# A nanobody against a bacterial FCP1 homology domain

A methionine on a loop of the target lies among several nanobody side chains, close to a helix bearing two glutamates. The target is a bacterial FCP1 homology domain-containing protein, possibly just one domain of it. All structures and outcomes here are computer predictions, with binding judged from a model's score for the interface.

Target sequence: MPVNNKILFILDLDHTLIYGSYAQKEPAEFLFQHNKYLKVYKRNLAEDLVRLCRNKGDIIVYTTALRGYAKTICKRLEINPTELLSRKHCKVKNGSHKKQMKQEWLEQYEKIIVIDDSPNVWLLENEKVDFLVPIEFRGEKEDMGLVKIIEQIEIL

Starting nanobody: QVQLQESGGGLVQAGGSLRLSCTVSGRTISDLTFGWFRQAAGKGREFVAAMTGSSGRPYHTDSVKGRFTISKDSAKNTMYLQMNSLKPEDTAVYYCAHLGIVYSRRRPEQVYNWGQGTQVTVSS

The two are predicted to dock like this:
């Protein structure tokens, strides 16, 4: 079988593409209300990042959040990932949820790019895997934290 | 030291156009990441558009897509924001900014180097 030369992008959600908050005085763009108290806000250029990644390869979403919350975010950002991994897919180590690389991803793709503001949740590093670590998104209207990430993807 | 100066603001009727300029001194703009931002009276400053230094690819917030265009002229060391089809809602002080990163408390933080701003007023 011919090997797909496409890049795999593994996207985090919270503090990378969106921010959930109970009180934000002058927040970034409202995306949706999750429950009576929790509102979710979109990071500037989040959809541009998703489109750029889709143009260059496949997208997987991997989050420590619960599945329902993650599905709603993916729908509202039009991510349409080939896989959505949520909290139930994380390994519990020392009382915290950790993310793991799947062997089949390492076998199927020539390059894997993880976009995650918190790379320390990943258990393993591999030479095939590059981490692009944006500054943590905290719901600010003036955030430009994805611009440097987009620049790095553009040159792939 | 990088210094930024905006110009081109003013009063314009709805449906009109303006071009804002941001002249940079102290460094060449070829490798700098820039953004345009705006602040309406009584509101926080919000992102409008950005351009990456290396590729020069433009990005715009949804509310201005199709109406505003960020660009640069490296020979003149100047960034531009072309604003067409202006609406009263576009009334604000417009700022250009250069993005820097400062490492503090074990995590990087964004630090903006701001211009002084230029007022854009769109009358109905």
């Amino acid at each position: 079988m011919p090997v797909n030369n496409k890049i795999l992008f593994i996207l985090d959600l919270d503090h990378t593409l969106i921010y959930g908050s109970y009180a934000q005085k002058e927040p970034a763009e409202f995306l949706f209300q999750h429950n009576k108290y929790l509102k979710v806000y979109k990071r500037n250029l989040a959809e541009d990042l998703v489109r750029l990644c889709r143009n260059k390869g496949d997208i997987i979403v991997y989050t420590t959040a619960l599945r329902g919350y993650a599905k709603t975010i993916c729908k509202r950002l039009e991510i349409n990932p080939t896989e959505l991994l949520s909290r139930k897919h994380c390994k519990v180590k020392n009382g915290s949820h950790k993310k793991q690389m799947k062997q089949e991803w390492l076998e199927q793709y020539e390059k894997i790019i993880v976009i995650d503001d918190s790379p320390n949740v990943w258990l393993l590093e591999n030479e095939k895997v590059d981490f692009l670590v944006p500054i943590e998104f905290r719901g600010e209207k003036e955030d430009m934290g994805l611009v440097k990430i987009i620049e790095q993807i553009e040159i792939l | 030291q990088v210094q930024l100066q905006e110009s081109g603001g003013g009063l314009v009727q709805a449906g009109g156009s303006l071009r804002l300029s941001c002249t940079v001194s102290g460094r060449t703009i070829s490798d700098l990441t820039f953004g345009w931002f705006r602040q309406a009276a009584g509101k926080g400053r919000e992102f409008v558009a950005a351009m990456t230094g290396s590729s020069g690819r433009p990005y715009h917030t949804d509310s201005v897509k199709g109406r505003f265009t960020i660009s640069k002229d490296s020979a003149k060391n100047t960034m531009y924001l072309q604003m067409n089809s202006l609406k009263p809602e576009d009334t604000a002080v417009y700022y250009c900014a250069h993005l820097g990163i400062v490492y503090s408390r074990r995590r990087p933080e964004q630090v903006y180097n701001w211009g002084q701003g230029t007022q854009v007023t769109v009358s109905s």

Numbering is sequential along each chain, without an antibody scheme. Every replacement is in the nanobody, and each round is compared with the incumbent, the best design so far.

## Round 1: Y59F, Q110L

With Y59F in CDR2 and Q110L in CDR3, computed binding goes down. Y59 packs against the target's L45, D48 and I150 and hydrogen-bonds to its E154, while Q110 rests on target I135. Phenylalanine keeps the ring but lacks the bonding hydroxyl. The variant has no reliable pose, and this round cannot separate the replacements.

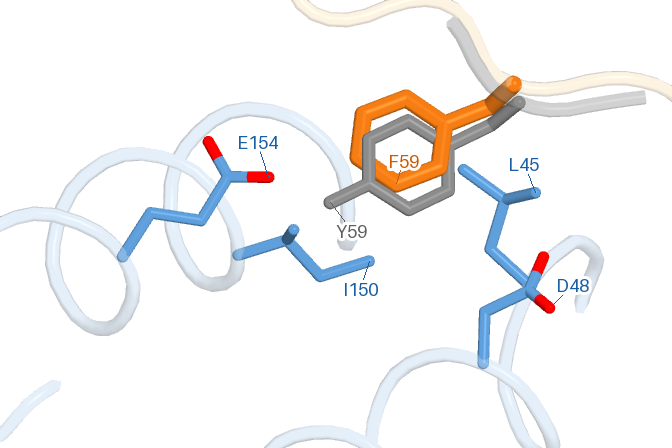
Y59F near target L45, D48, I150 and E154, with the old side chain gray, the new one orange and target residues blue. Here and below, any dashes link polar atoms that lie close in one sampled model; the discussion ignores those that don't recur across predictions.

## Round 2: R57Y, R107Q

R57Y in CDR2 and R107Q in CDR3 are together inferior by the score. The original arginines form salt bridges with target E154 and E136, respectively. Losing both positive charges may cost those attractions, though the variant's placement is too uncertain to tell.

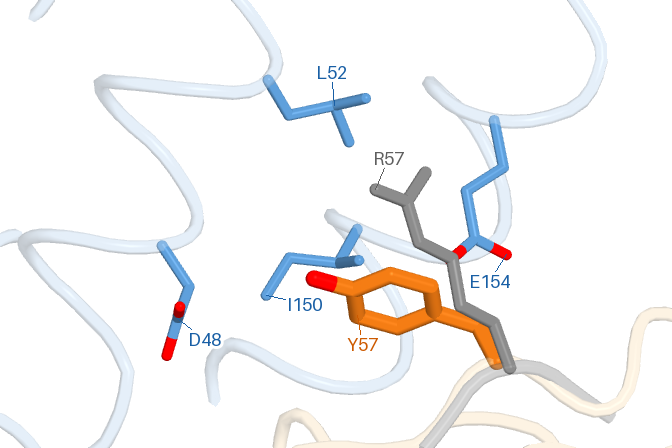
R57Y, overlaid on the earlier pose, near target D48, I150 and E154.

## Round 3: S54K, Q110E

The predicted effect of S54K with Q110E is negative. S54, in CDR2, hydrogen-bonds to target E151 through both side chain and backbone. Lysine complements that glutamate's charge but may be too long, while the new E110 could put a charge beside the target's nonpolar I135. No dependable pose settles the question.

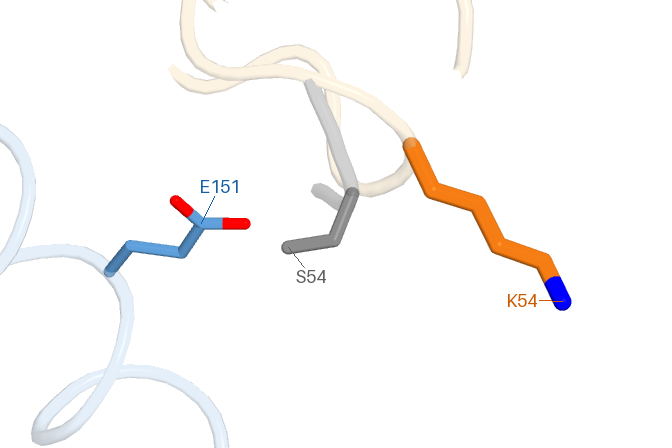
S54K, overlaid on the earlier pose, beside target E151.

## Round 4: Q110L

Q110L alone leaves computed binding essentially unchanged, and the incumbent stays. Leucine packs on target I135 as glutamine does. Elsewhere, nanobody T33 trades packing on target V147 for hydrogen bonds to K148 and E151. Since leucine is tolerated, the loss in round 1 probably involves Y59F and its missing hydroxyl.

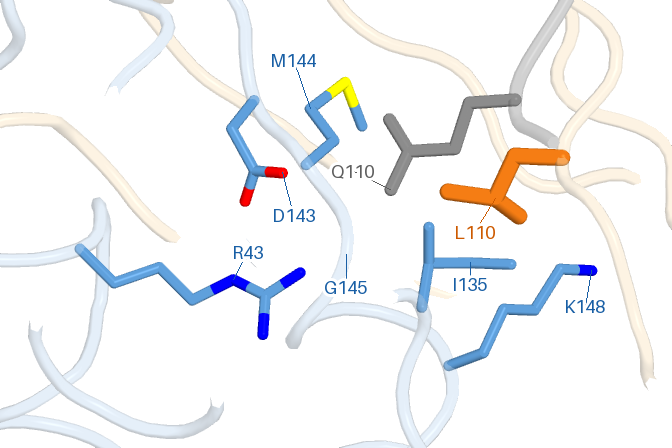
Q110L near target I135, G145 and K148.

## Round 5: G53L, L99Y, R107P

G53L in CDR2, with L99Y and R107P in CDR3, lowers computed binding. G53 only grazes target E151, L99 packs on target M144 and K148, and R107 pairs with target E136. Added bulk, a lost salt bridge or a proline-stiffened loop could each explain why no convincing pose emerges.

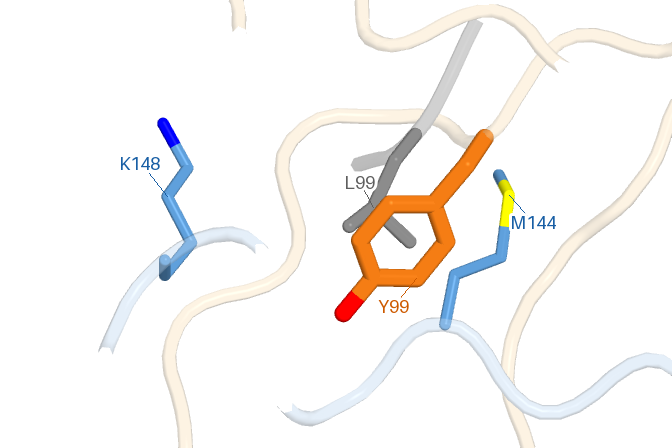
L99Y beside target M144 and K148.

## Round 6: G53A

G53A is superior by the score and becomes the incumbent. Alanine brushes target E151 as lightly as glycine does, and neighbouring S54 loses a hydrogen bond to that glutamate. The contacts do not explain the gain, though a methyl group may steady CDR2 by restricting its backbone.

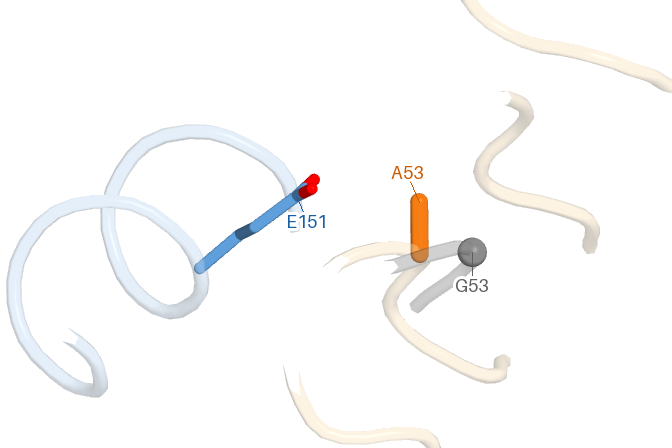
G53A beside target E151.

## Round 7: S54A, R105G, Y112R

Computed binding falls sharply with S54A, R105G and Y112R. S54 packs on target E151, while R105 in CDR3 has no lasting contact. Y112, also in CDR3, lies against target M144 and hydrogen-bonds to its backbone. Arginine may be a poor substitute for that ring, but without a credible pose the cause stays open.

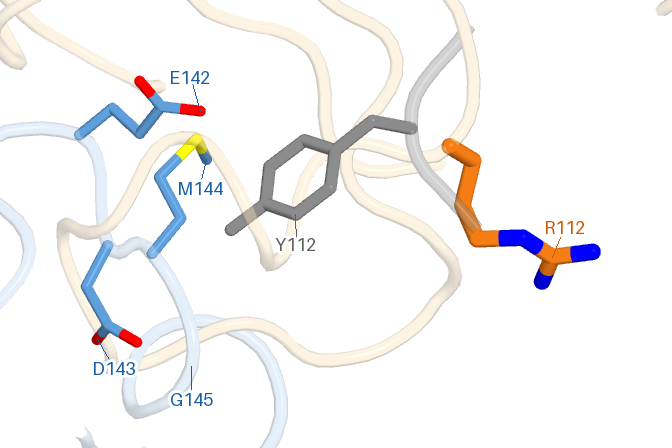
Y112R, overlaid on the earlier pose, near target E142, D143, M144 and G145.

## Round 8: S104F, R105K, Y112F

The CDR3 replacements S104F, R105K and Y112F have a strongly negative predicted effect, leaving no reliable pose. Neither S104 nor R105 holds the target steadily. Phenylalanine at 112 cannot make tyrosine's hydrogen bond to the target's M144 backbone, a plausible cost, although a new ring at 104 could also disturb the loop.

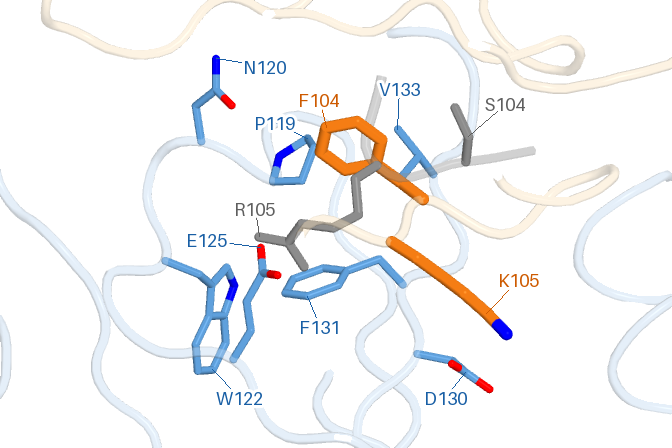
S104F and R105K near target P119, N120, W122 and V133.

## Round 9: T52I, R105N, Y112F

T52I, R105N and Y112F make a design far inferior by the score, with its placement unresolved. T52 in CDR2 packs on target E151 and hydrogen-bonds to E154, a bond isoleucine cannot form. Y112 also loses its hydroxyl. Rounds 7 to 9 all replace both R105 and Y112, and only the tyrosine's contacts make it the likelier suspect.

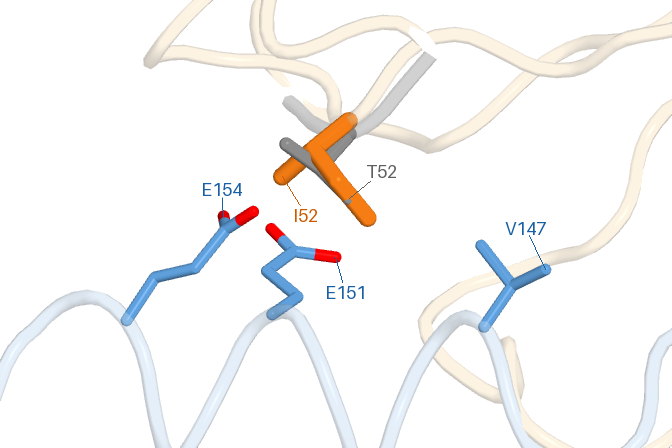
T52I, overlaid on the earlier pose, near target V147, E151 and E154.

## Round 10: F34M

F34M makes no appreciable difference to the score and is set aside. In CDR1, F34 just skims target M144, and methionine has no stable contact. Nanobody R45 gains a salt bridge to target E142 without any evident benefit.

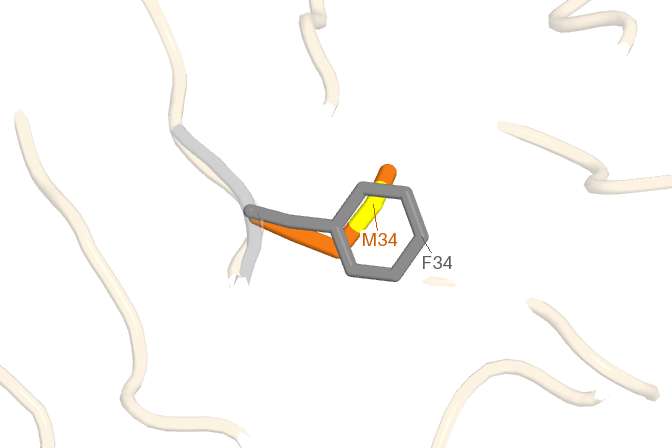
F34M, with no target residue close enough to draw.

## Round 11: F34M, S55R, R57T

Combining F34M with S55R and R57T raises computed binding greatly, and all three are carried forward. In CDR2, S55 hydrogen-bonds to target E154, whereas the longer R55 packs on it and bonds to its backbone. At 57, arginine's packing on E154 gives way to a threonine hydrogen bond. Nanobody A53 also gains a backbone bond to target E151.

Because F34M alone is neutral, the CDR2 pair probably drives the gain, perhaps by fitting donors more closely around the glutamate. Their individual shares are unknown.

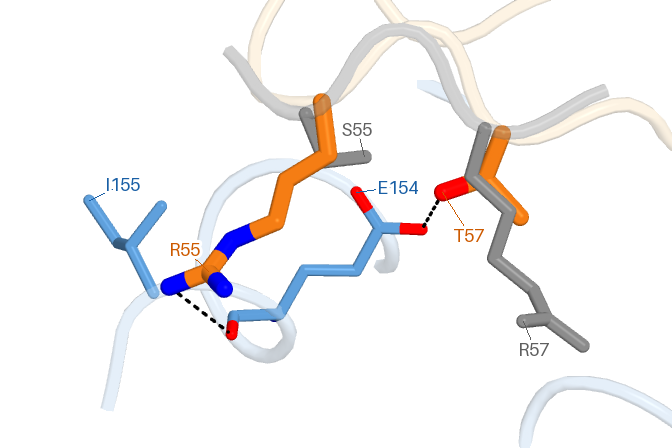
S55R and R57T near target E154 and I155.

## Round 12: A50T, Y112H

For A50T with Y112H, the predicted effect is large and negative. A50 in CDR2 packs on target V147, but the variant adopts a different pose in which T50 merely grazes target N120. A larger, polar side chain may fit poorly against the valine. Neither residue at 112 makes a steady contact in this comparison, so its part is unclear.

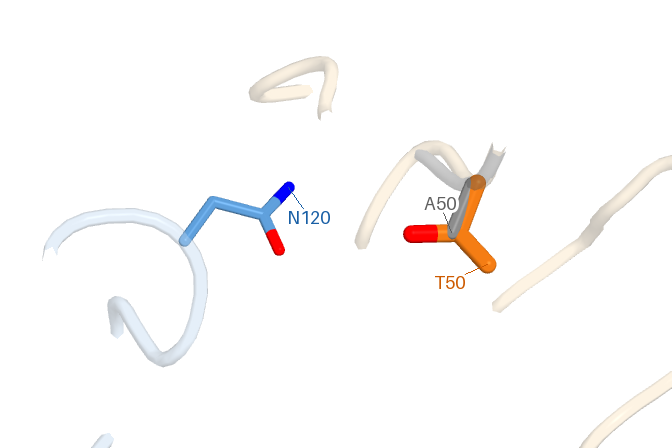
A50T near target N120, with the old nanobody overlaid on the new pose.

## Round 13: R106G, E109S

Computed binding goes up with R106G and E109S, giving a new incumbent. Neither CDR3 position holds the target before or after, so contacts offer no explanation. Removing two long, charged side chains may change the loop's preferred shape.

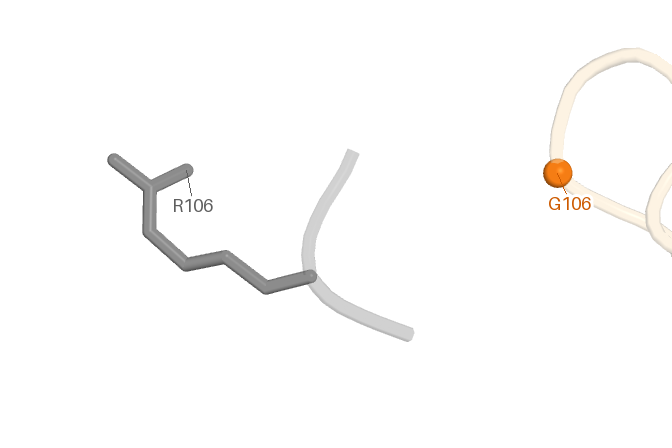
R106G, with the old nanobody overlaid on the new pose and no target residue close enough to draw.

## Round 14: T52S, G100K

T52S and G100K together are much inferior by the score, and no trustworthy pose results. T52 packs on target E151 and E154 and hydrogen-bonds to the latter; serine keeps the hydroxyl but drops the methyl. G100 in CDR3 lightly touches target M144, where a lysine may not fit. Either could be responsible.

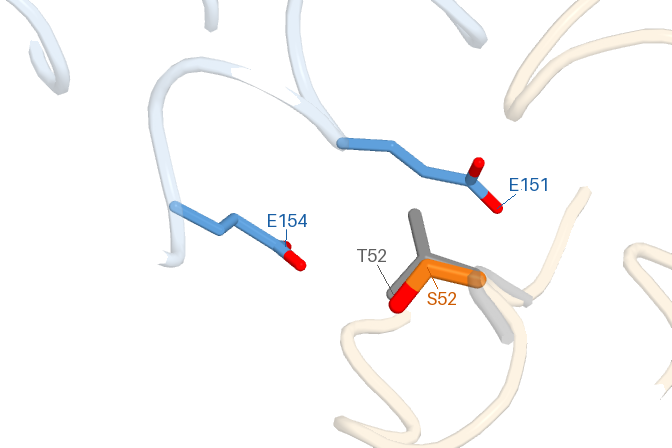
T52S, overlaid on the earlier pose, beside target E151 and E154.

## Round 15: T33S, G35V, V111Y

T33S and G35V in CDR1, with V111Y in CDR3, have a positive predicted effect and enter the incumbent. T33 packs on and hydrogen-bonds to target E151, while S33 bonds to both E151 and K148. V35 adds nonpolar packing on target M144 where glycine has no steady contact. Position 111 stays out of lasting contact.

Nanobody L99 gains packing on target V147, and W114 on E142, while framework R45 and F47 lose backbone bonds to that target loop. Fuller cover of the methionine may help, but no replacement is isolated.

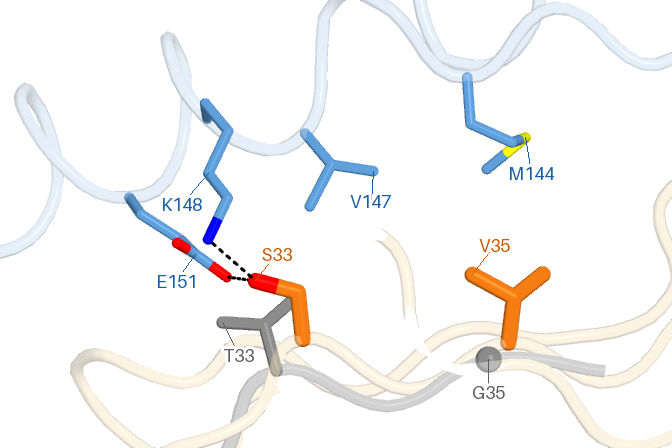
T33S and G35V near target M144, V147, K148 and E151.

## Round 16: T52R, S54Y, R55K

T52R, S54Y and R55K send computed binding steeply down. All three original CDR2 residues hydrogen-bond to target E154, R55 to its backbone, and T52 and S54 also pack on E151. Two much larger side chains may crowd this arrangement despite arginine's complementary charge, though the model finds no firm pose.

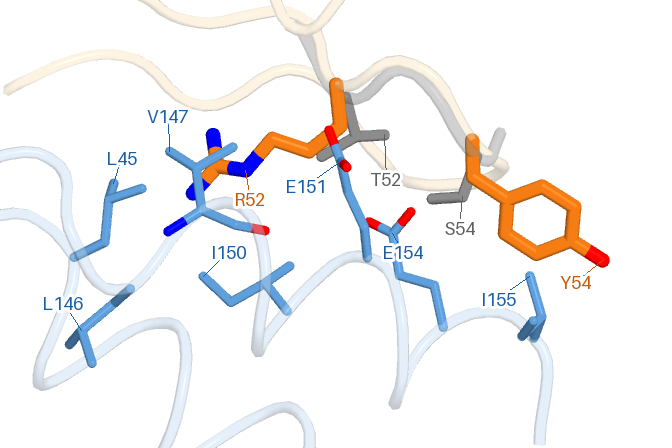
T52R and S54Y, overlaid on the earlier pose, near target I150, E151, E154 and I155.

## The final design

The best design comes from round 15 and carries T33S, F34M, G35V, G53A, S55R, R57T, R106G, E109S and V111Y. It is far superior to the start by the score, with a confidently predicted interface.

Final nanobody: QVQLQESGGGLVQAGGSLRLSCTVSGRTISDLSMVWFRQAAGKGREFVAAMTASRGTPYHTDSVKGRFTISKDSAKNTMYLQMNSLKPEDTAVYYCAHLGIVYSRGRPSQYYNWGQGTQVTVSS

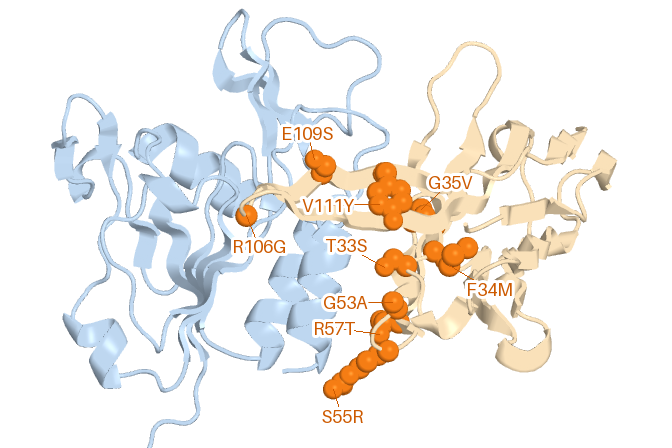
The final complex, with the target pale blue, the nanobody pale orange and side chains that differ from the start as orange spheres.

## What this target wants

Around target M144, the predictions favor nonpolar cover from nanobody V35, F37, F47 and L99. On the same target loop, nanobody Y112 hydrogen-bonds to the backbone and R45 pairs with E142. Nearby, target I135 accepts glutamine or leucine at nanobody position 110.

On the helix, they favor closely fitted hydrogen-bond donors. Target E154 engages nanobody T52, S54, T57 and Y59, with R55 reaching its backbone. Target E151 bonds to nanobody S33 and the backbone of A53.

The predictions argue against bulky side chains at nanobody positions 50, 52, 54 and 100, and against removing the hydroxyl of Y59 or Y112. These cautions come from combined replacements, so they remain inferences. Adding positive charge near the target's glutamates is not enough by itself, and the predictions appear to favor side chains whose size suits the site.